A phenylalanine on a strand of the target, a VRR-NUC domain-containing protein, lay at the heart of the binding site, among other hydrophobic side chains and bordered by loops. A 91-residue minibinder was varied against this site, and each mutant was compared with the parent, meaning the best design up to that point. All structures and binding outcomes here were predicted by computation, and none came from an experiment.

Target sequence: MVKKIDHKKQGKLNKARGARFEIKVRKDLEEKSWIVAKWMNNLDLEIKKLIQAKHKFQGIGRPMAIGTGFPDFICFKYNVDLTSTNLNCKVYEVIGVEVKSTGYLSKEEKEKCVWYLENKIFSQILIAFKSKERGKIEYKEFEYHSQAKEAGV

Starting binder: MSEEEREFRRLLEEAIRKLLERREEVRRRLGFDDDEDEEGFSQKRQYIFEDDGVEFRVNYFKGVGMLAIIVKKNDRWLGALVVEADEVLAR

Predicted starting complex, target first:
Amino acid sequence: MVKKIDHKKQGKLNKARGARFEIKVRKDLEEKSWIVAKWMNNLDLEIKKLIQAKHKFQGIGRPMAIGTGFPDFICFKYNVDLTSTNLNCKVYEVIGVEVKSTGYLSKEEKEKCVWYLENKIFSQILIAFKSKERGKIEYKEFEYHSQAKEAGV
Amino acid sequence: MSEEEREFRRLLEEAIRKLLERREEVRRRLGFDDDEDEEGFSQKRQYIFEDDGVEFRVNYFKGVGMLAIIVKKNDRWLGALVVEADEVLAR
């Protein structure tokens, strides 16, 4: 009988299982009228530089450690209030969305979100997480305050 | 609307006008016509220029056809506006 174990097929099935919630989130955002794309960048907090998350091979014996982006998605939605006839252009909002089944961000991830918001890469960052109700997706906005504003202003 | 918001909108209109005037150069620098498939953002698709102490950054999101135009003045980011790339770069 079959002794062939297709390790590539097993790896694809594992990736498909890991991606199922992300696919559900993407469809949900699209139903809410967002144009959704994978962000495919990550922030290196030591050098404050975006690293492209494409599957770059970094050397012999090293994993493709930069193959994941943060946040997972960049999303665009038409904003009629900001559209200007002088520009003769449609204007969109731009947000980041991170898919986190638990809804919790690590300290490092929170620092990345602050950087994205301070540098105006995204106007807002949402965390998409699993509701306690089966099959439901919930969203919460990442919020932060600058040190100077908290200190008394 | 605040004075800062009015200034931001004026600067955005000027940025778009400048991009339209320099459309061919901007298209080349952003790789608008290349065949590269891309998800997300690549730093090579960024065009940065300065005018009268104001820095403008244009990020091209090729996979979804969007330009983000970001304005920085006096080391402060005043804001960002996203438009369809075709409305600025295509004929």

In the starting model, that phenylalanine, target Phe76, was covered by binder Phe61, Val64, Met66 and Val82. The binder's fourth strand paired with the target backbone at Tyr92, its first helix leaned on target Leu87, and its loop around Gly40 ran alongside target Lys38 and Trp39.

Arg9 to Lys changed a residue in the binder's first helix that only grazed target Asp81 and Leu82. The prediction classed this mutant as affinity-neutral, and the parent was kept. The lysine still brushed Leu82, while binder Gly40 lost its backbone hydrogen bond to target Lys38 and binder Val64 came away from target Phe76. Exchanging positive side chains at the rim probably mattered little.

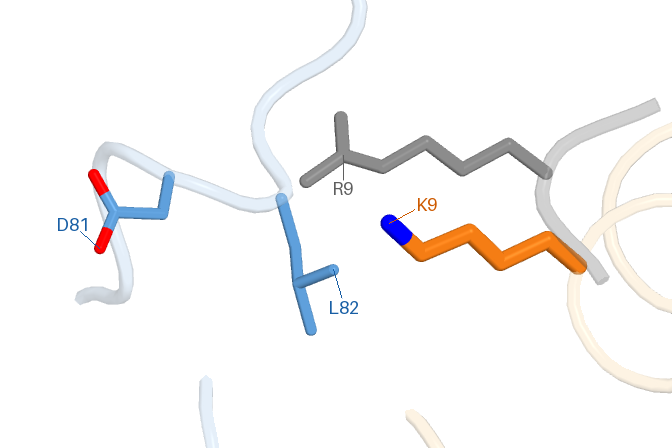
Binder Arg9 to Lys beside target Asp81 and Leu82, with the old side chain in gray, the new one in orange and target residues in blue. The close-ups each come from a single predicted structure, whose polar contacts are dashed; the text goes by what most predictions agree on, which may be fewer bonds.

Met66 to Leu altered the binder's third strand, where methionine rested against target Phe76 and Tyr92. In predicted binding, the mutant underperformed the parent. No reliable pose emerged, so its contacts could not be read. Leucine is also hydrophobic, but it is shorter and branched, and it may have fitted the aromatic rings less well than flexible methionine.

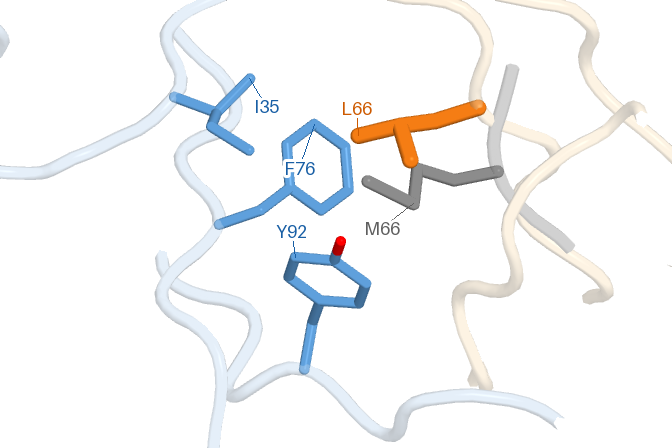
Binder Met66 to Leu, with target Ile35, Phe76 and Tyr92.

Val82 to Leu lengthened a residue on the binder's fourth strand that touched target Phe76, Tyr92 and Val94 and paired with the backbone of Tyr92. The computed verdict was reduced binding. The binder could not be placed with confidence. Valine branches close to the backbone and suits strands, so leucine may have both crowded the site and unsettled the pairing.

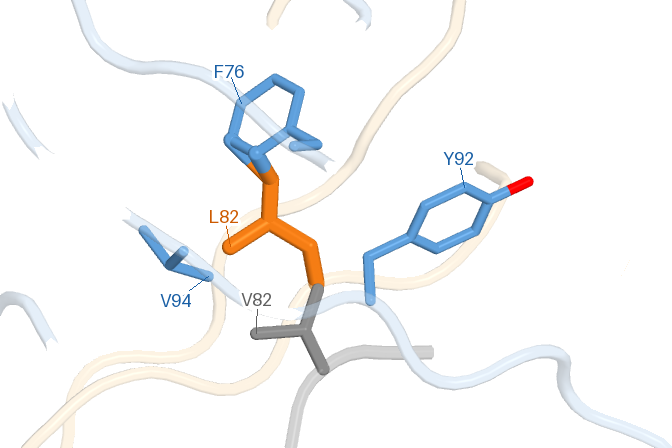
Binder Val82 to Leu, with target Phe76, Tyr92 and Val94.

Phe61 to Gly removed a ring from the binder's second strand that lay against target Trp39, Ile74 and Phe76. With this substitution applied, binding was predicted to be maintained, and the parent stayed. Glycine made no lasting target contact. Elsewhere, binder Glu4 gained a salt bridge to target Lys120, and the binder loop rearranged its backbone bonds, pairing Phe41 with target Lys38 and Met40. These gains may have offset the lost packing.

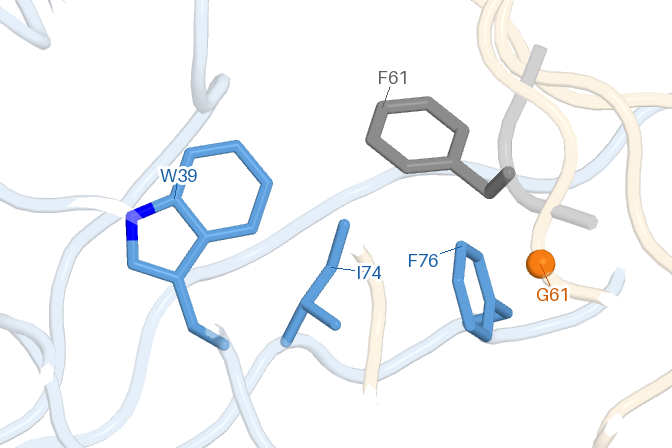
Binder Phe61 to Gly, with target Trp39, Ile74 and Phe76.

Met66 to Arg put a positive side chain where the binder's methionine met target Phe76 and Tyr92. Benchmarked against the parent, the mutant ranked far lower for predicted binding. Modelling gave no trustworthy complex. A likely cause was the cost of taking a charged group out of water and pressing it into a hydrophobic patch.

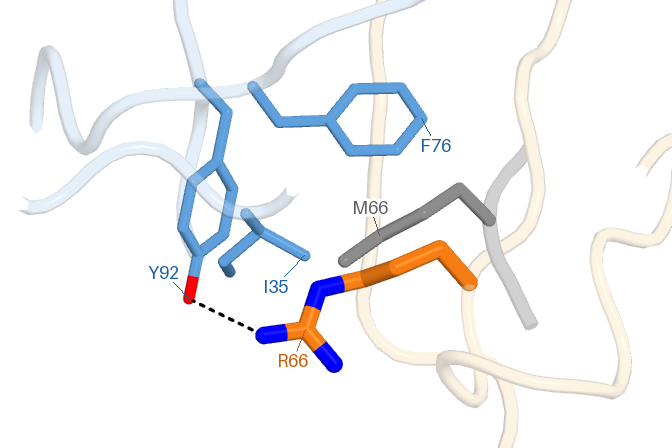
Binder Met66 to Arg, with target Ile35, Phe76 and Tyr92.

Val82 to Phe introduced a ring at the binder position that sat against target Phe76, Tyr92 and Val94. Predicted affinity was flagged as down, and the pose was uncertain. Together with the leucine mutant, this suggested a space sized for valine, with little room for extra hydrophobic bulk.

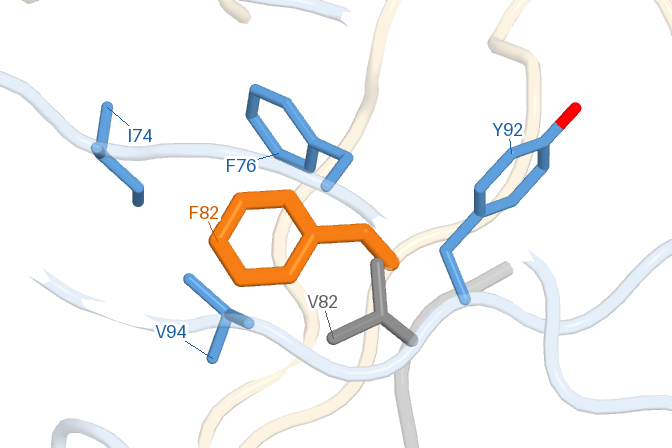
Binder Val82 to Phe, with target Ile74, Phe76, Tyr92 and Val94.

Glu39 to Ile replaced an acidic binder loop residue that leaned on target Lys38. The mutant was classed as neutral for predicted affinity and was not carried forward. Isoleucine still lay against Lys38, binder Leu81 gained contact with target Leu82, and the backbone bond from binder Gly40 disappeared. The glutamate's charge apparently contributed little, despite the neighbouring lysine.

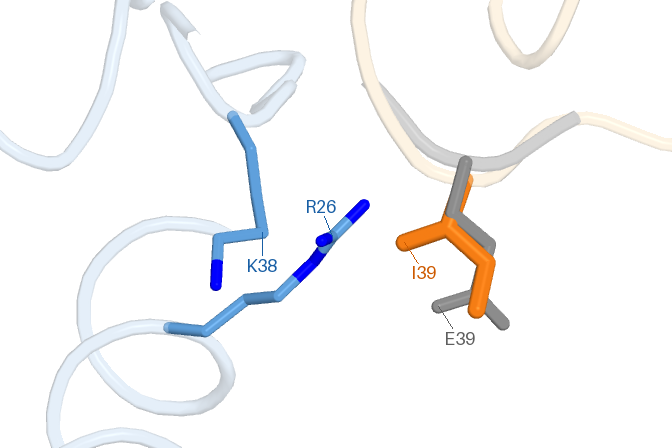
Binder Glu39 to Ile near target Arg26 and Lys38, with the old binder laid onto the new pose.

Glu39 to Gln kept the shape of the binder side chain resting on target Lys38 but removed its charge. In computed standing, it matched the parent, which was retained. Glutamine only skimmed target Arg26 and Lys38, and the binder loop lost backbone bonds and its packing on target Trp39. Binder Gln43 and Trp77 reached target Gln52 and Trp115, respectively, perhaps compensating. Again, the charge seemed dispensable.

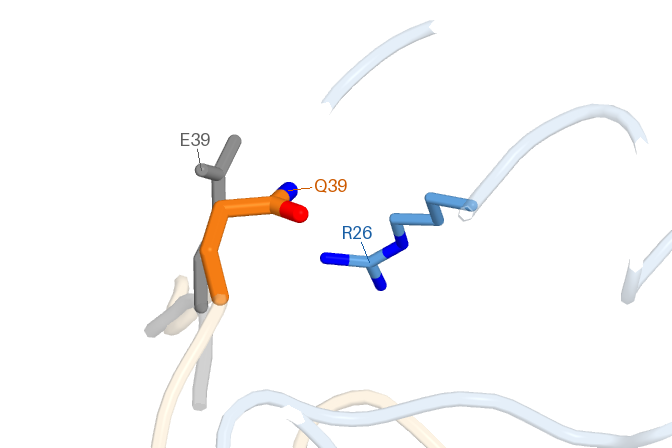
Binder Glu39 to Gln near target Arg26, with the old binder laid onto the new pose.

Ile16 to Phe enlarged a residue of the binder's first helix that contacted target Leu87. The verdict was unchanged predicted binding, so the parent stood. The ring reached both Leu87 and Cys89 of the target, and binder Leu81 also met Leu87, while binder Phe41 lost its backbone bond to target Trp39. Extra hydrophobic contact around Leu87 seemed to bring no net benefit.

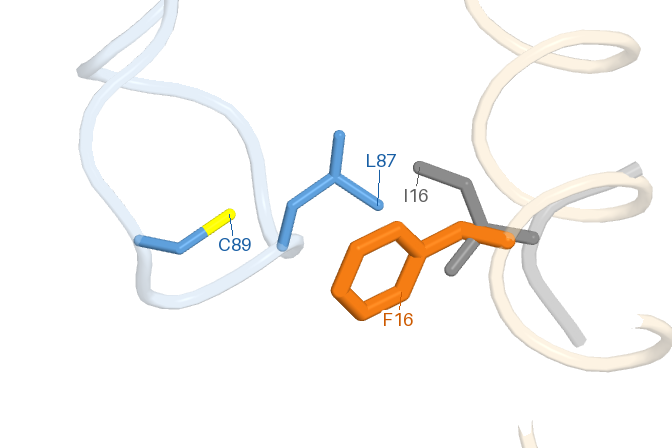
Binder Ile16 to Phe, with target Leu87 and Cys89.

Ala80 to Thr changed a residue on the binder's fourth strand that scarcely reached target Lys120. With threonine in place, binding was predicted to be enhanced, and this mutant became the parent. Thr80 nestled against target Val94 and hydrogen-bonded to the backbone of target Lys120. Threonine favors strands and offers both a methyl group and a hydroxyl, which probably suited this boundary between hydrophobic surface and exposed backbone. The binder loop also shifted, with Glu39 and Phe41 taking over from Gly40 in pairing with target Lys38.

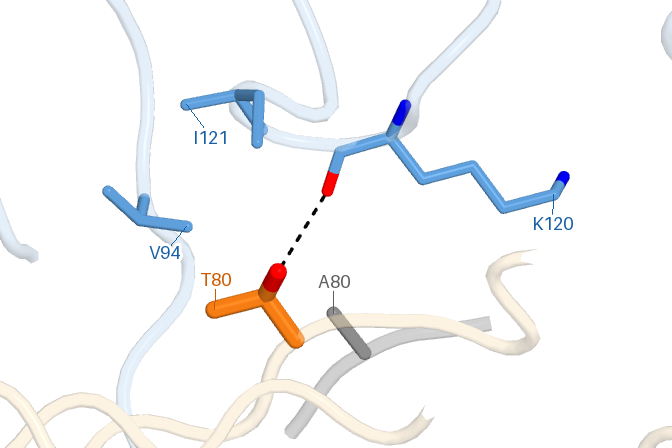
Binder Ala80 to Thr, with target Val94, Lys120 and Ile121.

Gln43 to Phe replaced a binder loop residue in faint contact with target Asn41 and Gln52. Against the new parent, it ranked about equally for predicted binding and was set aside. The ring settled on target Leu50, but binder Phe41 lost its backbone bond to target Lys38 and its contact with target Asn41. The gain and losses may have cancelled.

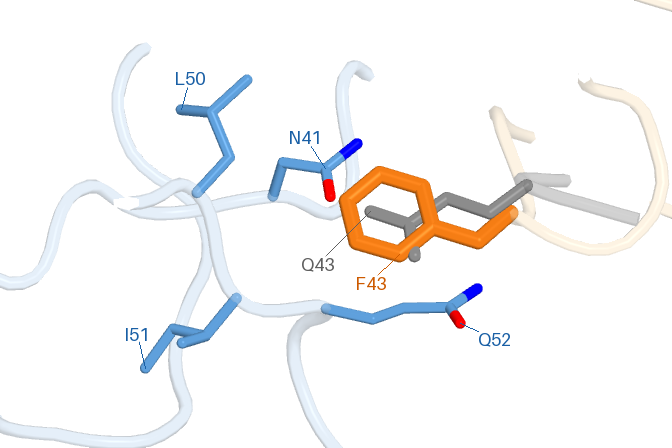
Binder Gln43 to Phe, with target Asn41, Leu50, Ile51 and Gln52.

Val64 to Ile added a carbon to a binder loop residue that, in this parent, touched target Ile35 and Ala37. Computed affinity went down. Isoleucine kept those contacts and reached target Phe76, while binder Glu39 lost its backbone bond to target Lys38. The added bulk may have nudged the binder out of position, although the contacts gave no clear explanation.

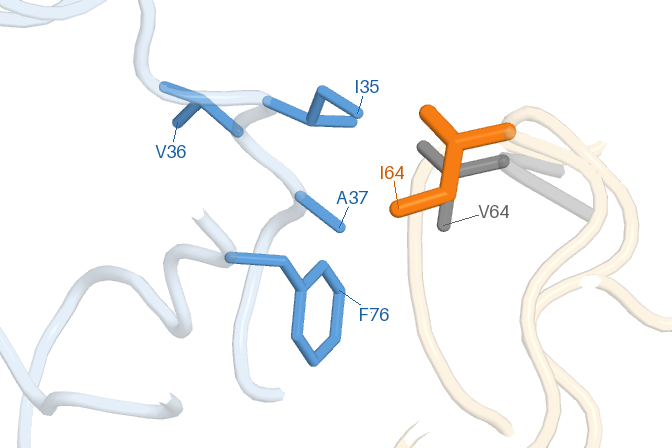
Binder Val64 to Ile, with target Ile35, Val36, Ala37 and Phe76.

Ser42 to Thr added a methyl group to a binder loop residue that brushed target Gln52. The prediction classed it as affinity-reducing. Threonine made fuller contact with Gln52, binder Phe41 traded its backbone bond with target Lys38 for one with target Asn41, and binder Trp77 met target Lys120. These contacts did not explain the decline, though a branched residue may have restricted the loop's shape.

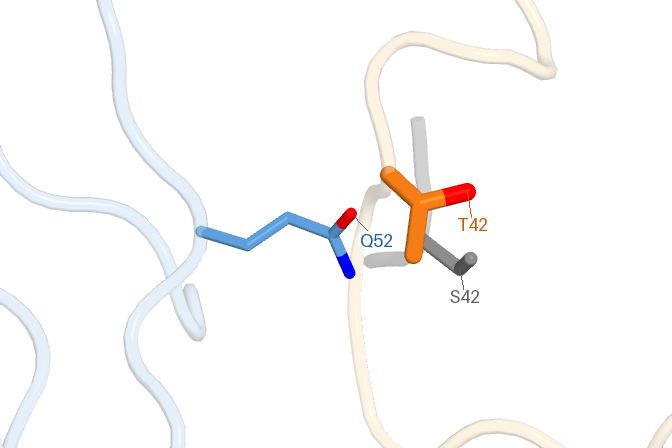
Binder Ser42 to Thr, with target Gln52.

Glu13 to Ser shortened a side chain on the binder's first helix that lay along target Leu87. The mutant fell short of the parent in modelled binding. Serine hardly reached Leu87, and binder Phe41 came away from target Asn41. Glutamate's carbon stem probably supplied useful packing, and serine is also less favorable in a helix.

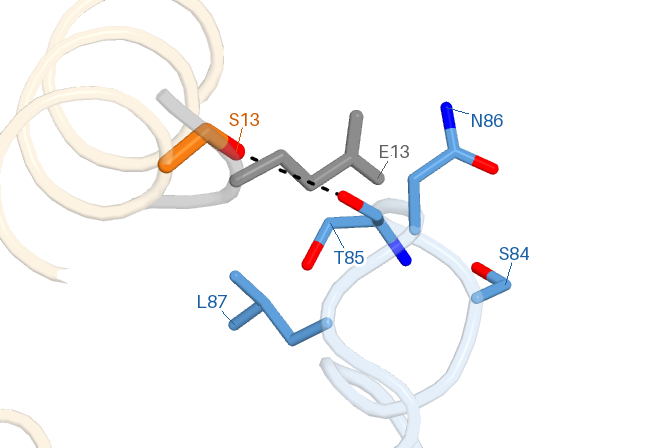
Binder Glu13 to Ser, with target Ser84, Thr85, Asn86 and Leu87.

Met66 to Thr changed the binder residue that now touched target Ile35, Phe76 and Tyr92. The computed verdict was greatly reduced binding, and no dependable pose was found. Short, partly polar threonine probably could not span the patch. With the leucine and arginine mutants, this pointed to a need for length, flexibility and hydrophobicity together.

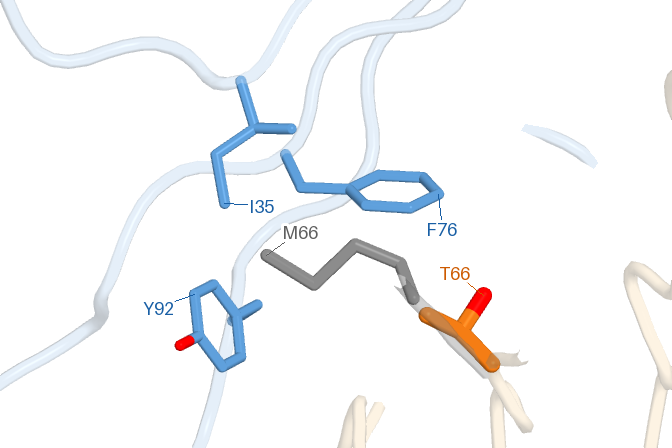
Binder Met66 to Thr, with target Ile35, Phe76 and Tyr92.

Ile70 to Arg placed a long, charged side chain on the binder's third strand, where isoleucine had only grazed target Ile121. With it applied, binding was predicted to be greatly enhanced, and the mutant became the parent, carrying Thr80 along. Arg70 lay against Ile121 and hydrogen-bonded to the backbone of target Asn119. Binder Trp77 gained contact with target Lys120, while binder Glu39 lost its backbone bond to target Lys38. Arginine's reach probably let its stem cover hydrophobic surface while its tip found a polar partner.

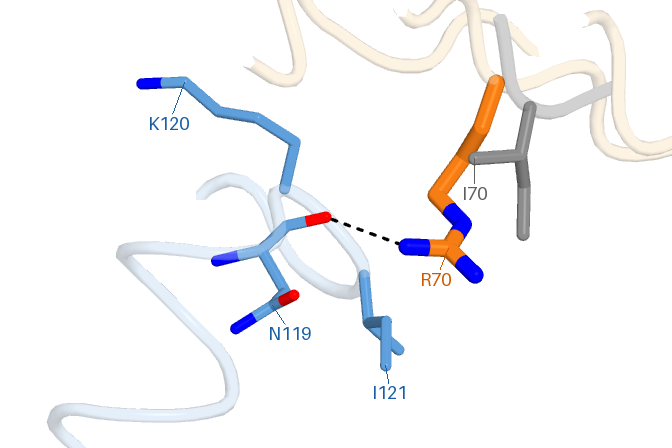
Binder Ile70 to Arg, with target Asn119, Lys120 and Ile121.

Phe41 to Ala removed a binder loop ring that rested on target Trp39 and Asn41. Benchmarked against the parent, the mutant ranked higher for predicted binding and was adopted. The backbone of Ala41 paired with target Lys38 and Met40 and hydrogen-bonded to target Asn41. Binder Gln43 gained a backbone bond to Asn41 and contact with target Leu50, although binder Arg9 and Glu13 lost hydrogen bonds to target Leu82 and Ser84, respectively. The smaller side chain probably let the loop lie more snugly along the target.

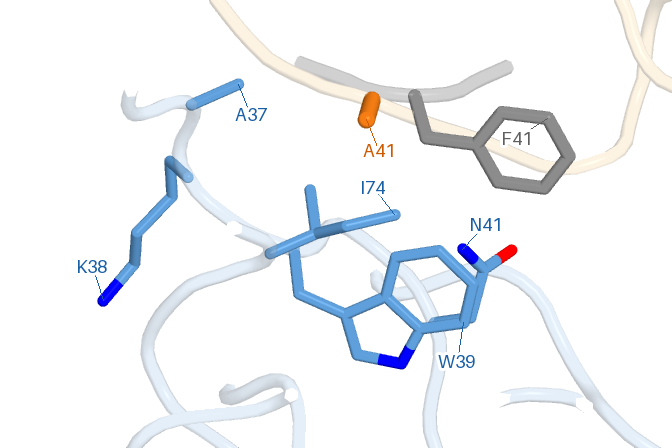
Binder Phe41 to Ala, with target Ala37, Lys38, Trp39, Asn41 and Ile74.

The best design of the series combined Ala80 to Thr, Ile70 to Arg and Phe41 to Ala. It ranked far above the start for predicted binding, and its interface was modelled with confidence.

Final binder: MSEEEREFRRLLEEAIRKLLERREEVRRRLGFDDDEDEEGASQKRQYIFEDDGVEFRVNYFKGVGMLAIRVKKNDRWLGTLVVEADEVLAR

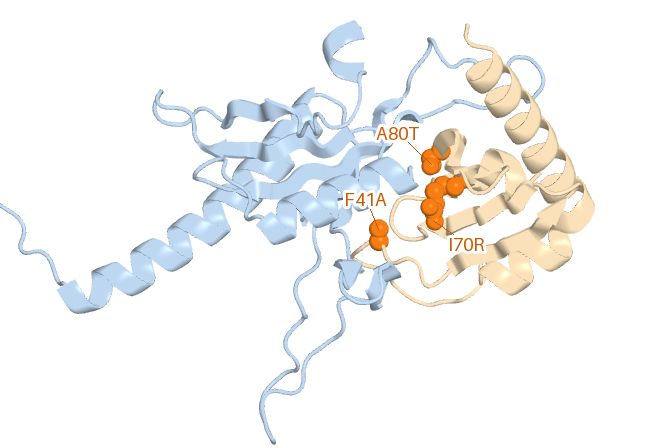
The whole final complex, with the target in pale blue, the binder in pale orange and the substituted binder side chains Ala41, Arg70 and Thr80 as orange spheres.

Overall, the predictions favored a closely fitted hydrophobic centre over target Phe76 and Tyr92. On the binder, that meant a long, flexible methionine at 66 and compact valines at 64 and 82, with Val82 also pairing with the target backbone. Beside this centre, they favored side chains able to hydrogen-bond to exposed backbone, with binder Arg70 reaching target Asn119 and binder Thr80 reaching target Lys120. The binder loop did best with a small residue at 41 and serine at 42, and the first helix with glutamate kept at 13 against target Leu87.

The changes to avoid, by these predictions, were extra bulk at binder positions 64 and 82, charge or branching at 66, branching at 42 and shortening at 13. The substitutions tried at binder positions 9, 16, 39, 43 and 61 made little difference, even when a whole ring was added or removed. Modelled binding to this target appeared to depend more on close fit and backbone hydrogen bonds than on added hydrophobic surface.